# Mutating a nanobody against a BD-FAE-like protein

The target is a BD-FAE-like domain-containing protein from Bacillota.

Target sequence: MALKLYNGFMRSNQIQIDASGGTIMKELLNIVYDESHPGSCSLDMYLPDTDSPCPVFIFFHGGGIEGGSKDVSEDLKNLSSRKIALVSVEYRMYPDAKYPEFIEDAANAIYFVKKYGITNKLFSEIFVGGSSAGAYLALMNYFDSRYLGKYSISPNSITGWIFDAGQPTVHFNVLRERGLDSRLVRIDEAAPIYFVDHDIDPSYQSRLLFITAENDIPNRFEQTKLLLKTMEQYNYDMSKVDFKLMIGCTHCSYPIGDIISDFIFKASK

Starting nanobody, numbered sequentially along the chain: QLQLVESGGGLVQAGGSMRLSCAASRNLIDFALGWHRQAPGKQRELVAKILGYYIEYADSVKGRFTISRDNTKNTVYLQMNSLKVEDTAVYYCAATDTDTFEEYWGQGTQVTVSS

Structure prediction before any mutation:
């Protein structure tokens, strides 16, 4: 189907003003990206005050696909000071949703933001990522090209992807949904690493950033290393793949805003 | 600019088969590719779409039509089997830029299915 841009976005406009009375950024809260699920499929946009299109970072929160929210930390809000727009996404979660609905919601949100940016001439480049469970959603959308392909989006047409402590195997709560021990390691179509041999083209590869803590969730570091080594064996362009180990840290216990903004700056030019 | 040229259309008896081809003027790696059709007096409708491992078919053609691509030849194909009179239409090749969503269309090729 040929894509038609939608002109019926729900908007909530808020303007942040500094102590001098100047506009710092614009907040557009609770924009629905799926009218079939308006309470759980919404997003917030934080748009910097700029005269020209800027990069956008689309962020998926963590919380095991059963908790957390699109509420944004000050760490992430500070992306606007470097002229990076932030979109924080709410998606359907357990127990009201099941695999693969939350992955489909992430793809739908990416599509919505891309259309919004085209219609409003806002975004120069798109970056997608998440922390923990949100990184799992991002990993699935990057490695299984079918989710974004539905919307005529190639994962590698996205300028860059950020995977903060994501699980590259079947997510532990997807295992729990199946009635399995959540500590198991499984690889099938619900695992990002399952698709590592699909759609490889080093001439059109996105820039990728992987972040893990030294003392992350058991075997998360090792799973990430396995994914990275497997990508290398399949001739991914590893010069476009960055890995950041957070020494002495535990799962998602560190600020990521500066790491993200540095990556976006490097990847944008 | 991307130019798309369809070929392979014509007259075919009901129950027969036909293969449409769409040659592109450049590499198609960054494009979602598809076939659409427009019967007389009707709106253009999607027949099949392909991007990576994602493939979509209109319900009316599932099991009878197969979309495929050959990136080395910059070509997309539509294999049409078990053709019906209601498949009679002008068939258009389409490509959507995966970055800009800009659409490119061929001029169309007539497929006529006789009973």
């Amino acid at each position: 189907m040929a894509l038609k841009l939608y002109n019926g976005f729900m908007r909530s406009n808020q303007i942040q003003i500094d102590a001098s009375g100047g506009t710092i950024m614009k907040e557009l809260l609770n924009i629905v990206y799926d009218e079939s699920h308006p309470g759980s499929c919404s997003l917030d946009m934080y748009l910097p005050d700029t005269d020209s299109p800027c990069p956008v970072f689309i962020f998926f929160h963590g919380g095991g696909i059963e908790g957390g929210s699109k509420d944004v930390s000050e760490d992430l809000k500070n992306l606007s000071s470097r002229k990076i727009a932030l979109v924080s996404v709410e998606y359907r979660m357990y127990p009201d949703a099941k695999y693969p609905e939350f992955i489909e919601d992430a793809a739908n949100a990416i599509y919505f933001v891309k259309k919004y940016g085209i219609t409003n001439k806002l975004f120069s480049e798109i970056f997608v990522g998440g922390s923990s469970a949100g990184a799992y959603l991002a990993l699935m959308n990057y490695f299984d090209s079918r989710y974004l392909g539905k919307y005529s989006i190639s994962p590698n047409s996205i300028t860059g992807w950020i995977f903060d402590a994501g699980q590259p195997t079947v997510h532990f709560n997807v295992l729990r949904e199946r009635g399995l021990d959540s500590r198991l390691v499984r690889i099938d179509e619900a695992a990002p690493i399952y698709f590592v041999d699909h759609d490889i083209d080093p001439s059109y590869q996105s820039r990728l950033l992987f972040i893990t803590a030294e003392n992350d969730i058991p075997n998360r570091f090792e799973q990430t290393k396995l994914l990275l080594k497997t990508m290398e064996q399949y001739n991914y362009d590893m010069s476009k793949v960055d890995f950041k180990l957070m020494i002495g840290c535990t799962h998602c216990s560190y600020p990521i805003g500066d790491i993200i903004s540095d990556f976006i700056f490097k990847a944008s030019k | 600019q991307l130019q798309l040229v369809e070929s392979g259309g014509g007259l075919v008896q009901a129950g027969g088969s036909m293969r449409l081809s769409c040659a592109a003027s450049r590499n198609l790696i960054d494009f979602a590719l598809g076939w659409h059709r427009q019967a007389p007096g009707k709106q253009r409708e999607l027949v099949a779409k392909i991007l990576g491992y994602y493939i979509e078919y209109a319900d009316s053609v599932k099991g009878r039509f197969t979309i495929s691509r050959d990136n080395t030849k910059n070509t997309v194909y539509l294999q049409m089997n078990s053709l019906k009179v209601e498949d009679t239409a002008v068939y258009y090749c389409a490509a959507t830029d995966t970055d800009t969503f800009e659409e490119y269309w061929g001029q169309g090729t007539q497929v006529t299915v006789s009973s």

All structures and effects described here are predictions from a structural model, and none has been verified by experiment.

## Step 1

Problem: What happens when Y53F and Y54V replace two tyrosines in the binder's CDR2?

Solution: The pair is predicted to destabilize the complex greatly, so the starting design remains the parent sequence. Tyr53 originally rests against target Arg146 and His198, and Tyr54 against Arg146, Gly149 and Lys150. The variant cannot be placed reliably, so its contacts offer no explanation.

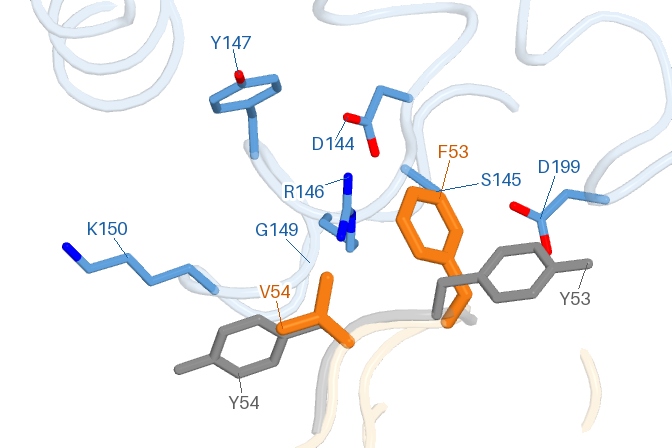
Y53F and Y54V laid onto the earlier pose near Arg146, Gly149 and Lys150, with old side chains gray, new ones orange and target residues blue. These views use one predicted model apiece and draw its polar contacts as dashes; the discussion ignores those that don't recur across predictions.

## Step 2

Problem: How does K49L, in CDR2, affect the complex?

Solution: It is predicted to be severely damaging and is dropped. Lys49 hydrogen-bonds to target Ser152 and the Lys150 backbone, whereas leucine finds no lasting contact. This polar spot probably needs a long side chain that can donate hydrogen bonds.

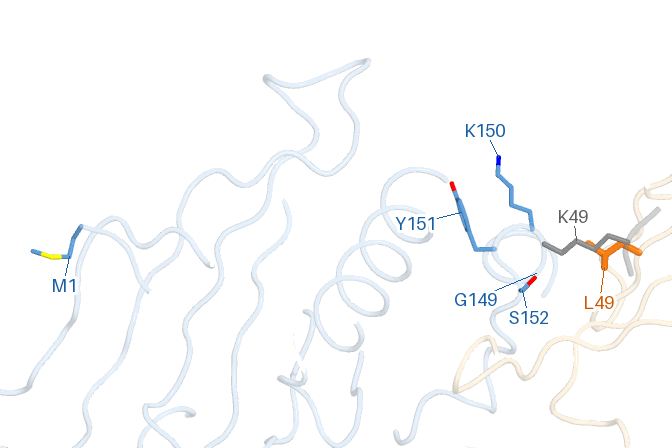
K49L beside target Lys150 and Ser152.

## Step 3

Problem: What follows from shrinking two CDR3 side chains with T98S and F101L?

Solution: Together they are predicted to stabilize the complex, and both enter the parent sequence. Ser98 keeps its backbone hydrogen bond to target Lys114 and adds bonds to the backbone of Ser152 and Ser154. Leu101 still touches target Tyr111, Lys114 and Ile118 but gives up Ser152 and Ile153. Lacking threonine's methyl group, serine may fit closer to the target backbone, though neither mutation is tested alone.

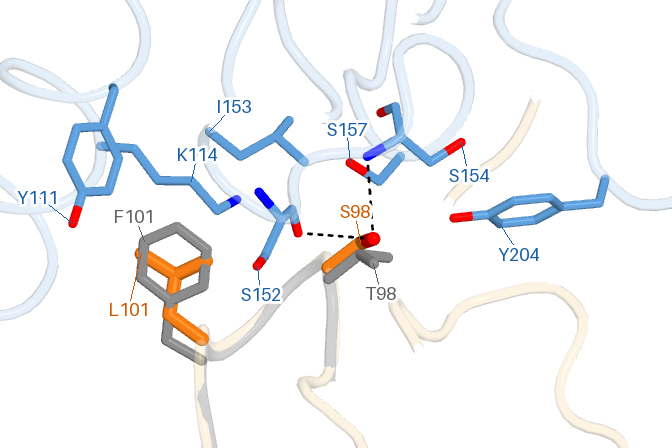
T98S and F101L among target Tyr111, Lys114, Ser152 and Ser154.

## Step 4

Problem: How does CDR2 respond to L51P with G52R?

Solution: Strong destabilization of the complex is predicted, and neither is kept. Leu51 covers target Gly149 and Ser152 through Ser154, while Gly52 only grazes Ser145. No dependable pose emerges for the variant. Adding a rigid proline and removing a flexible glycine may distort the loop.

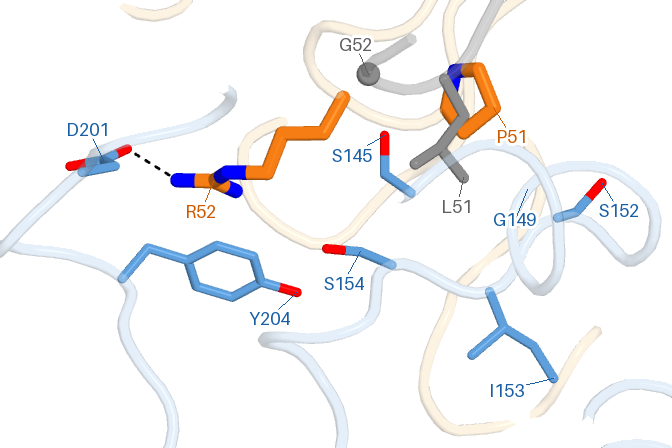
L51P and G52R near target Ser145, Gly149 and Ile153.

## Step 5

Problem: What do Y53T in CDR2 and T96V in CDR3 do together?

Solution: They are predicted to be damaging, and the parent sequence stands. In the parent, Tyr53 lies against target Arg146 and Phe195 and hydrogen-bonds to Ser145 and Asp197, but Thr53 touches only His198. Binder position 96 meets target Ser152 either way. Lost reach at position 53 is a plausible cause, although contacts also shift elsewhere.

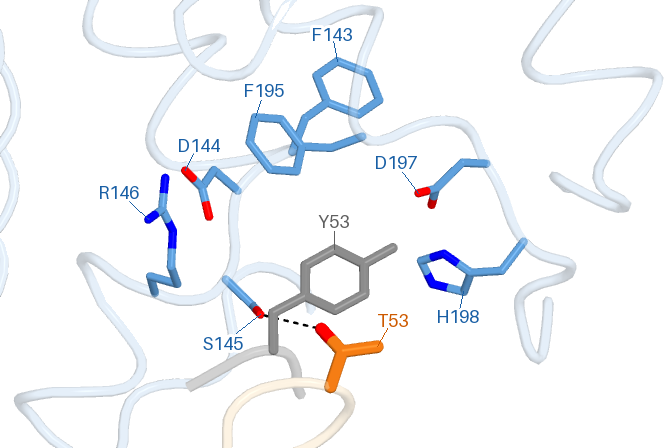
Y53T facing target Arg146, Phe195, Asp197 and His198.

## Step 6

Problem: What is the effect of two new arginines, D30R in CDR1 and S98R in CDR3?

Solution: The combination is predicted to destabilize the complex sharply and is discarded. Binder position 30 stays against target Tyr204. Arg98 hydrogen-bonds to that tyrosine but loses serine's bonds to target Lys114, Ser152 and Ser154, and binder Ile29 parts from Tyr204. Arginine may be too large for the space serine occupies.

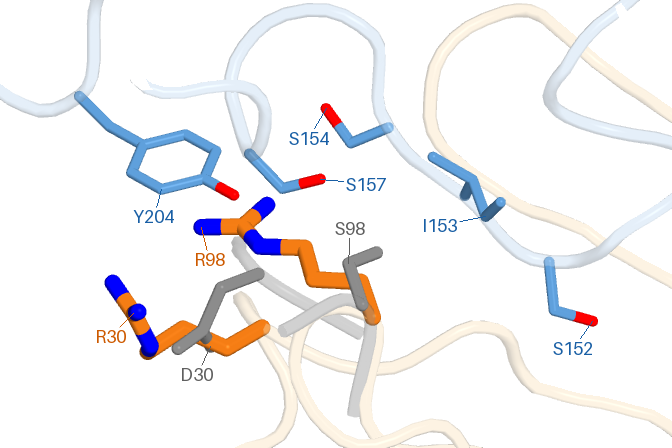
D30R and S98R around target Ser154 and Tyr204.

## Step 7

Problem: How does D30R fare when paired with L101M?

Solution: This pair is predicted to be advantageous and is carried forward. Arg30 again leans on target Tyr204. Met101 keeps target Lys114 and Ile118 and exchanges Tyr111 for Ile153. Elsewhere, binder Ile29 reaches target Asp201, and binder Asp99 hydrogen-bonds to Tyr204. Flexible methionine may suit the largely nonpolar patch, but the credit cannot be divided. The result also points to S98R as the likelier problem in step 6.

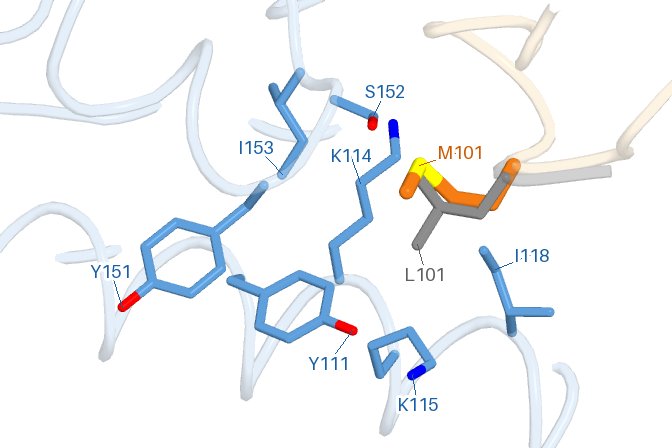
L101M amid target Tyr111, Lys114, Ile118 and Ile153.

## Step 8

Problem: What comes of combining Y54K and S98L?

Solution: The mutations are predicted to be highly damaging, leaving the parent sequence unchanged. They remove the ring lying along target Arg146, Gly149 and Lys150 and the hydroxyl that bonds to the target backbone at Ser152 and Ser154. Either loss could matter, but the variant's pose is too uncertain to tell.

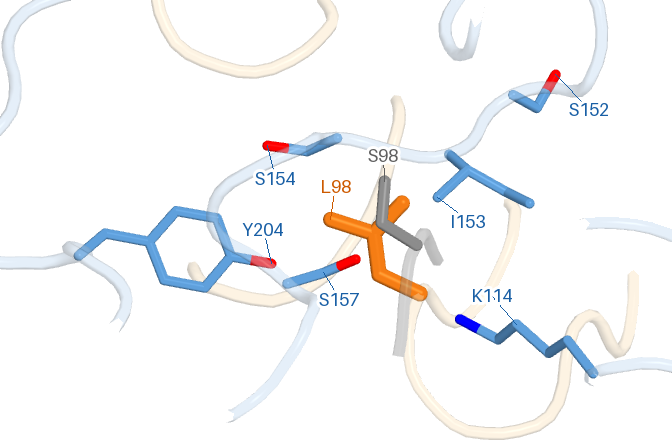
S98L near target Lys114, Ser152 and Ser154.

## Step 9

Problem: What does S98W do on its own?

Solution: It is predicted to destabilize the complex, so serine stays. Trp98 retains the backbone bond to target Lys114 and presses against Ser154, Ser157 and Tyr204. However, serine's bonds to the target backbone disappear, and binder Ile29 loses target Asp201 and Tyr204. Extra bulk apparently cannot make up for a small, well-placed hydroxyl.

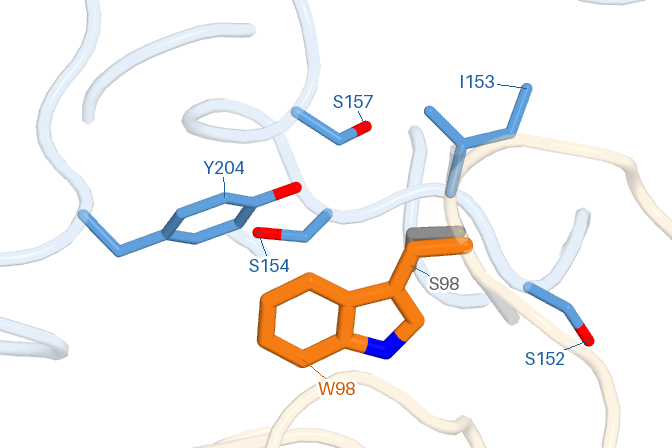
S98W beside target Ser154, Ser157 and Tyr204.

## Step 10

Problem: How do L51G in CDR2 and D99T in CDR3 change the design?

Solution: Severe damage is predicted, and both are set aside. Gly51 has no side chain to replace leucine's packing across target Gly149 and Ser152 through Ser154. Thr99 keeps the backbone bond to target Lys114 but lacks aspartate's bond to Tyr204. Both losses may contribute.

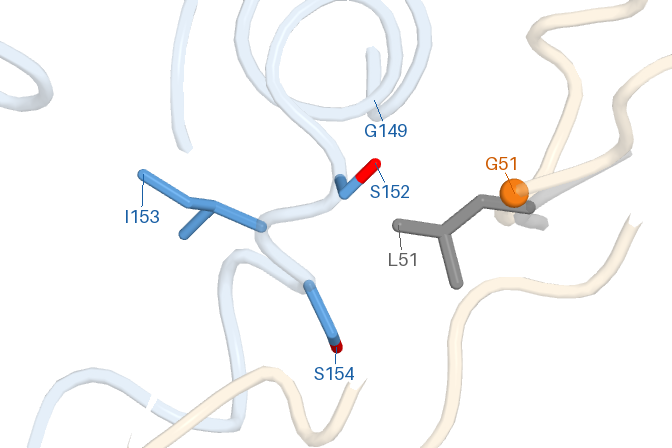
L51G opposite target Gly149, Ser152, Ile153 and Ser154.

## Step 11

Problem: What results from K49N together with M101D?

Solution: They are predicted to destabilize the complex greatly and are not retained. Asn49 loses lysine's bonds to target Lys150 and Ser152. Asp101 trades nonpolar packing for salt bridges with target Lys114 and Lys115, while binder Asp99 loses its backbone bond to Lys114. The new charge pairs seem not to repay these losses, perhaps because charged groups must shed water to meet.

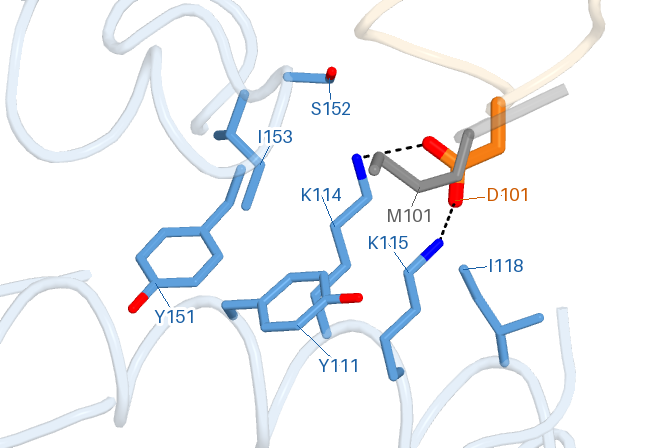
M101D near target Lys114, Lys115 and Ile118.

## Step 12

Problem: How does the complex respond to R30V and K49S?

Solution: The pair is predicted to be damaging, and the parent sequence is kept. Val30 preserves the contact with target Tyr204, though binder Asp99 no longer bonds to that residue. Ser49 makes no persistent target contact. Serine, like asparagine, is polar but probably too short to stand in for lysine.

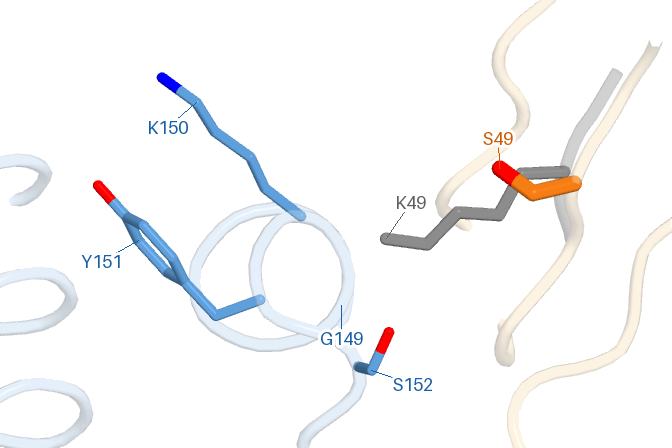
K49S across from target Lys150 and Ser152.

## Step 13

Problem: What happens when A32Q, in CDR1, accompanies Y53T?

Solution: A large destabilization of the complex is predicted, so neither goes forward. Gln32 gains a hydrogen bond to target Ser152, while binder Lys49 loses its bonds to Ser152 and Lys150, suggesting competition for one site. Thr53 adds a bond to target Ser145 but leaves Arg146. New hydrogen bonds may thus cost more than they bring.

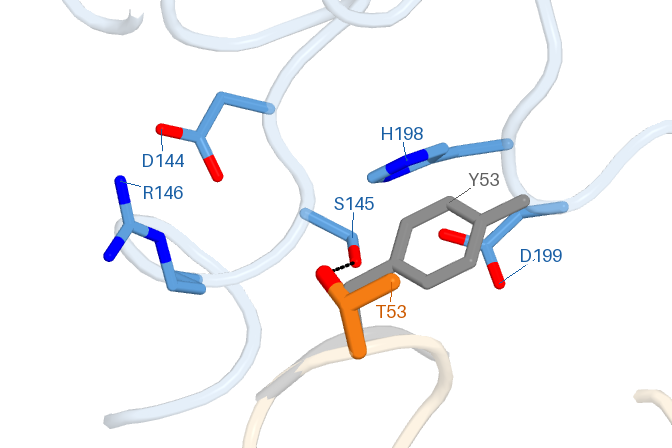
Y53T next to target Ser145, Arg146 and His198.

## Step 14

Problem: What does Y53R do on its own?

Solution: It is predicted to stabilize the complex and joins the parent sequence. Arg53 keeps the backbone bond to target Ser145 and the packing against Arg146. It touches target Phe195 in place of His198 and forms a salt bridge with Asp197. Its long chain probably preserves tyrosine's packing while bringing a positive charge to the acidic side chain.

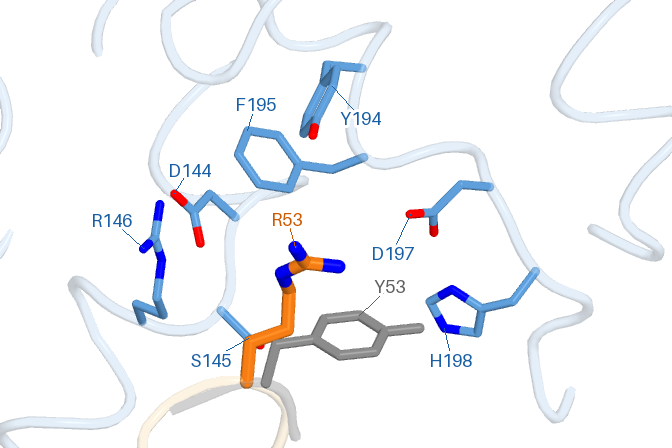
Y53R among target Ser145, Arg146, Phe195 and Asp197.

## The resulting design

The best design carries D30R, Y53R, T98S and F101M. It is predicted to form a far more stable complex than the starting nanobody, with a confidently modelled interface.

Final sequence: QLQLVESGGGLVQAGGSMRLSCAASRNLIRFALGWHRQAPGKQRELVAKILGRYIEYADSVKGRFTISRDNTKNTVYLQMNSLKVEDTAVYYCAATDSDTMEEYWGQGTQVTVSS

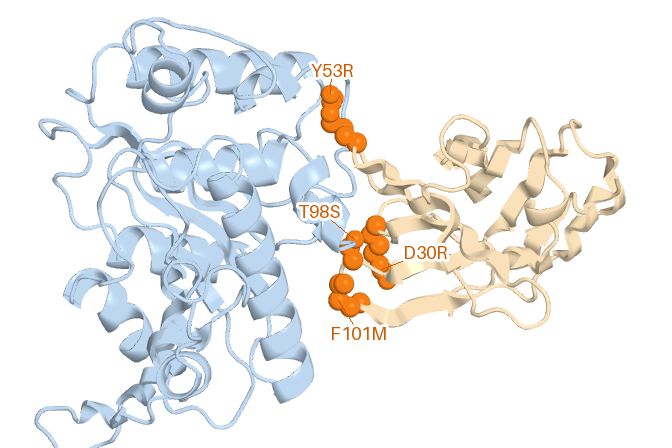
The whole final complex, with the target pale blue, the binder pale orange and side chains that differ from the start as orange spheres.

## What this target wants from a binder

The predictions favor a binder built around the target stretch from Gly149 to Ser154. Binder Lys49 supplies a long hydrogen-bond donor, Leu51 a nonpolar cover and Ser98 a small hydroxyl that reaches the target backbone. Single mutations support the choices at positions 49 and 98. The case for Leu51, an aromatic Tyr54 and a small Ala32 rests on paired mutations.

On the flanks, the predictions favor a long, positive side chain at binder position 53, facing target Asp197, and a nonpolar one such as methionine at 101, against target Lys114, Ile118 and Ile153. Binder Ile29, Arg30 and Asp99 meet target Tyr204, although every residue tried at position 30 keeps that contact.

The predictions disfavor shortening binder residues 49 or 53, enlarging 98, and placing glycine or proline at 51. Variants with glutamine at 32 or aspartate at 101 also fare poorly. Added polar contacts appear most useful when the existing packing and the hydrogen bonds around target Ser152 survive.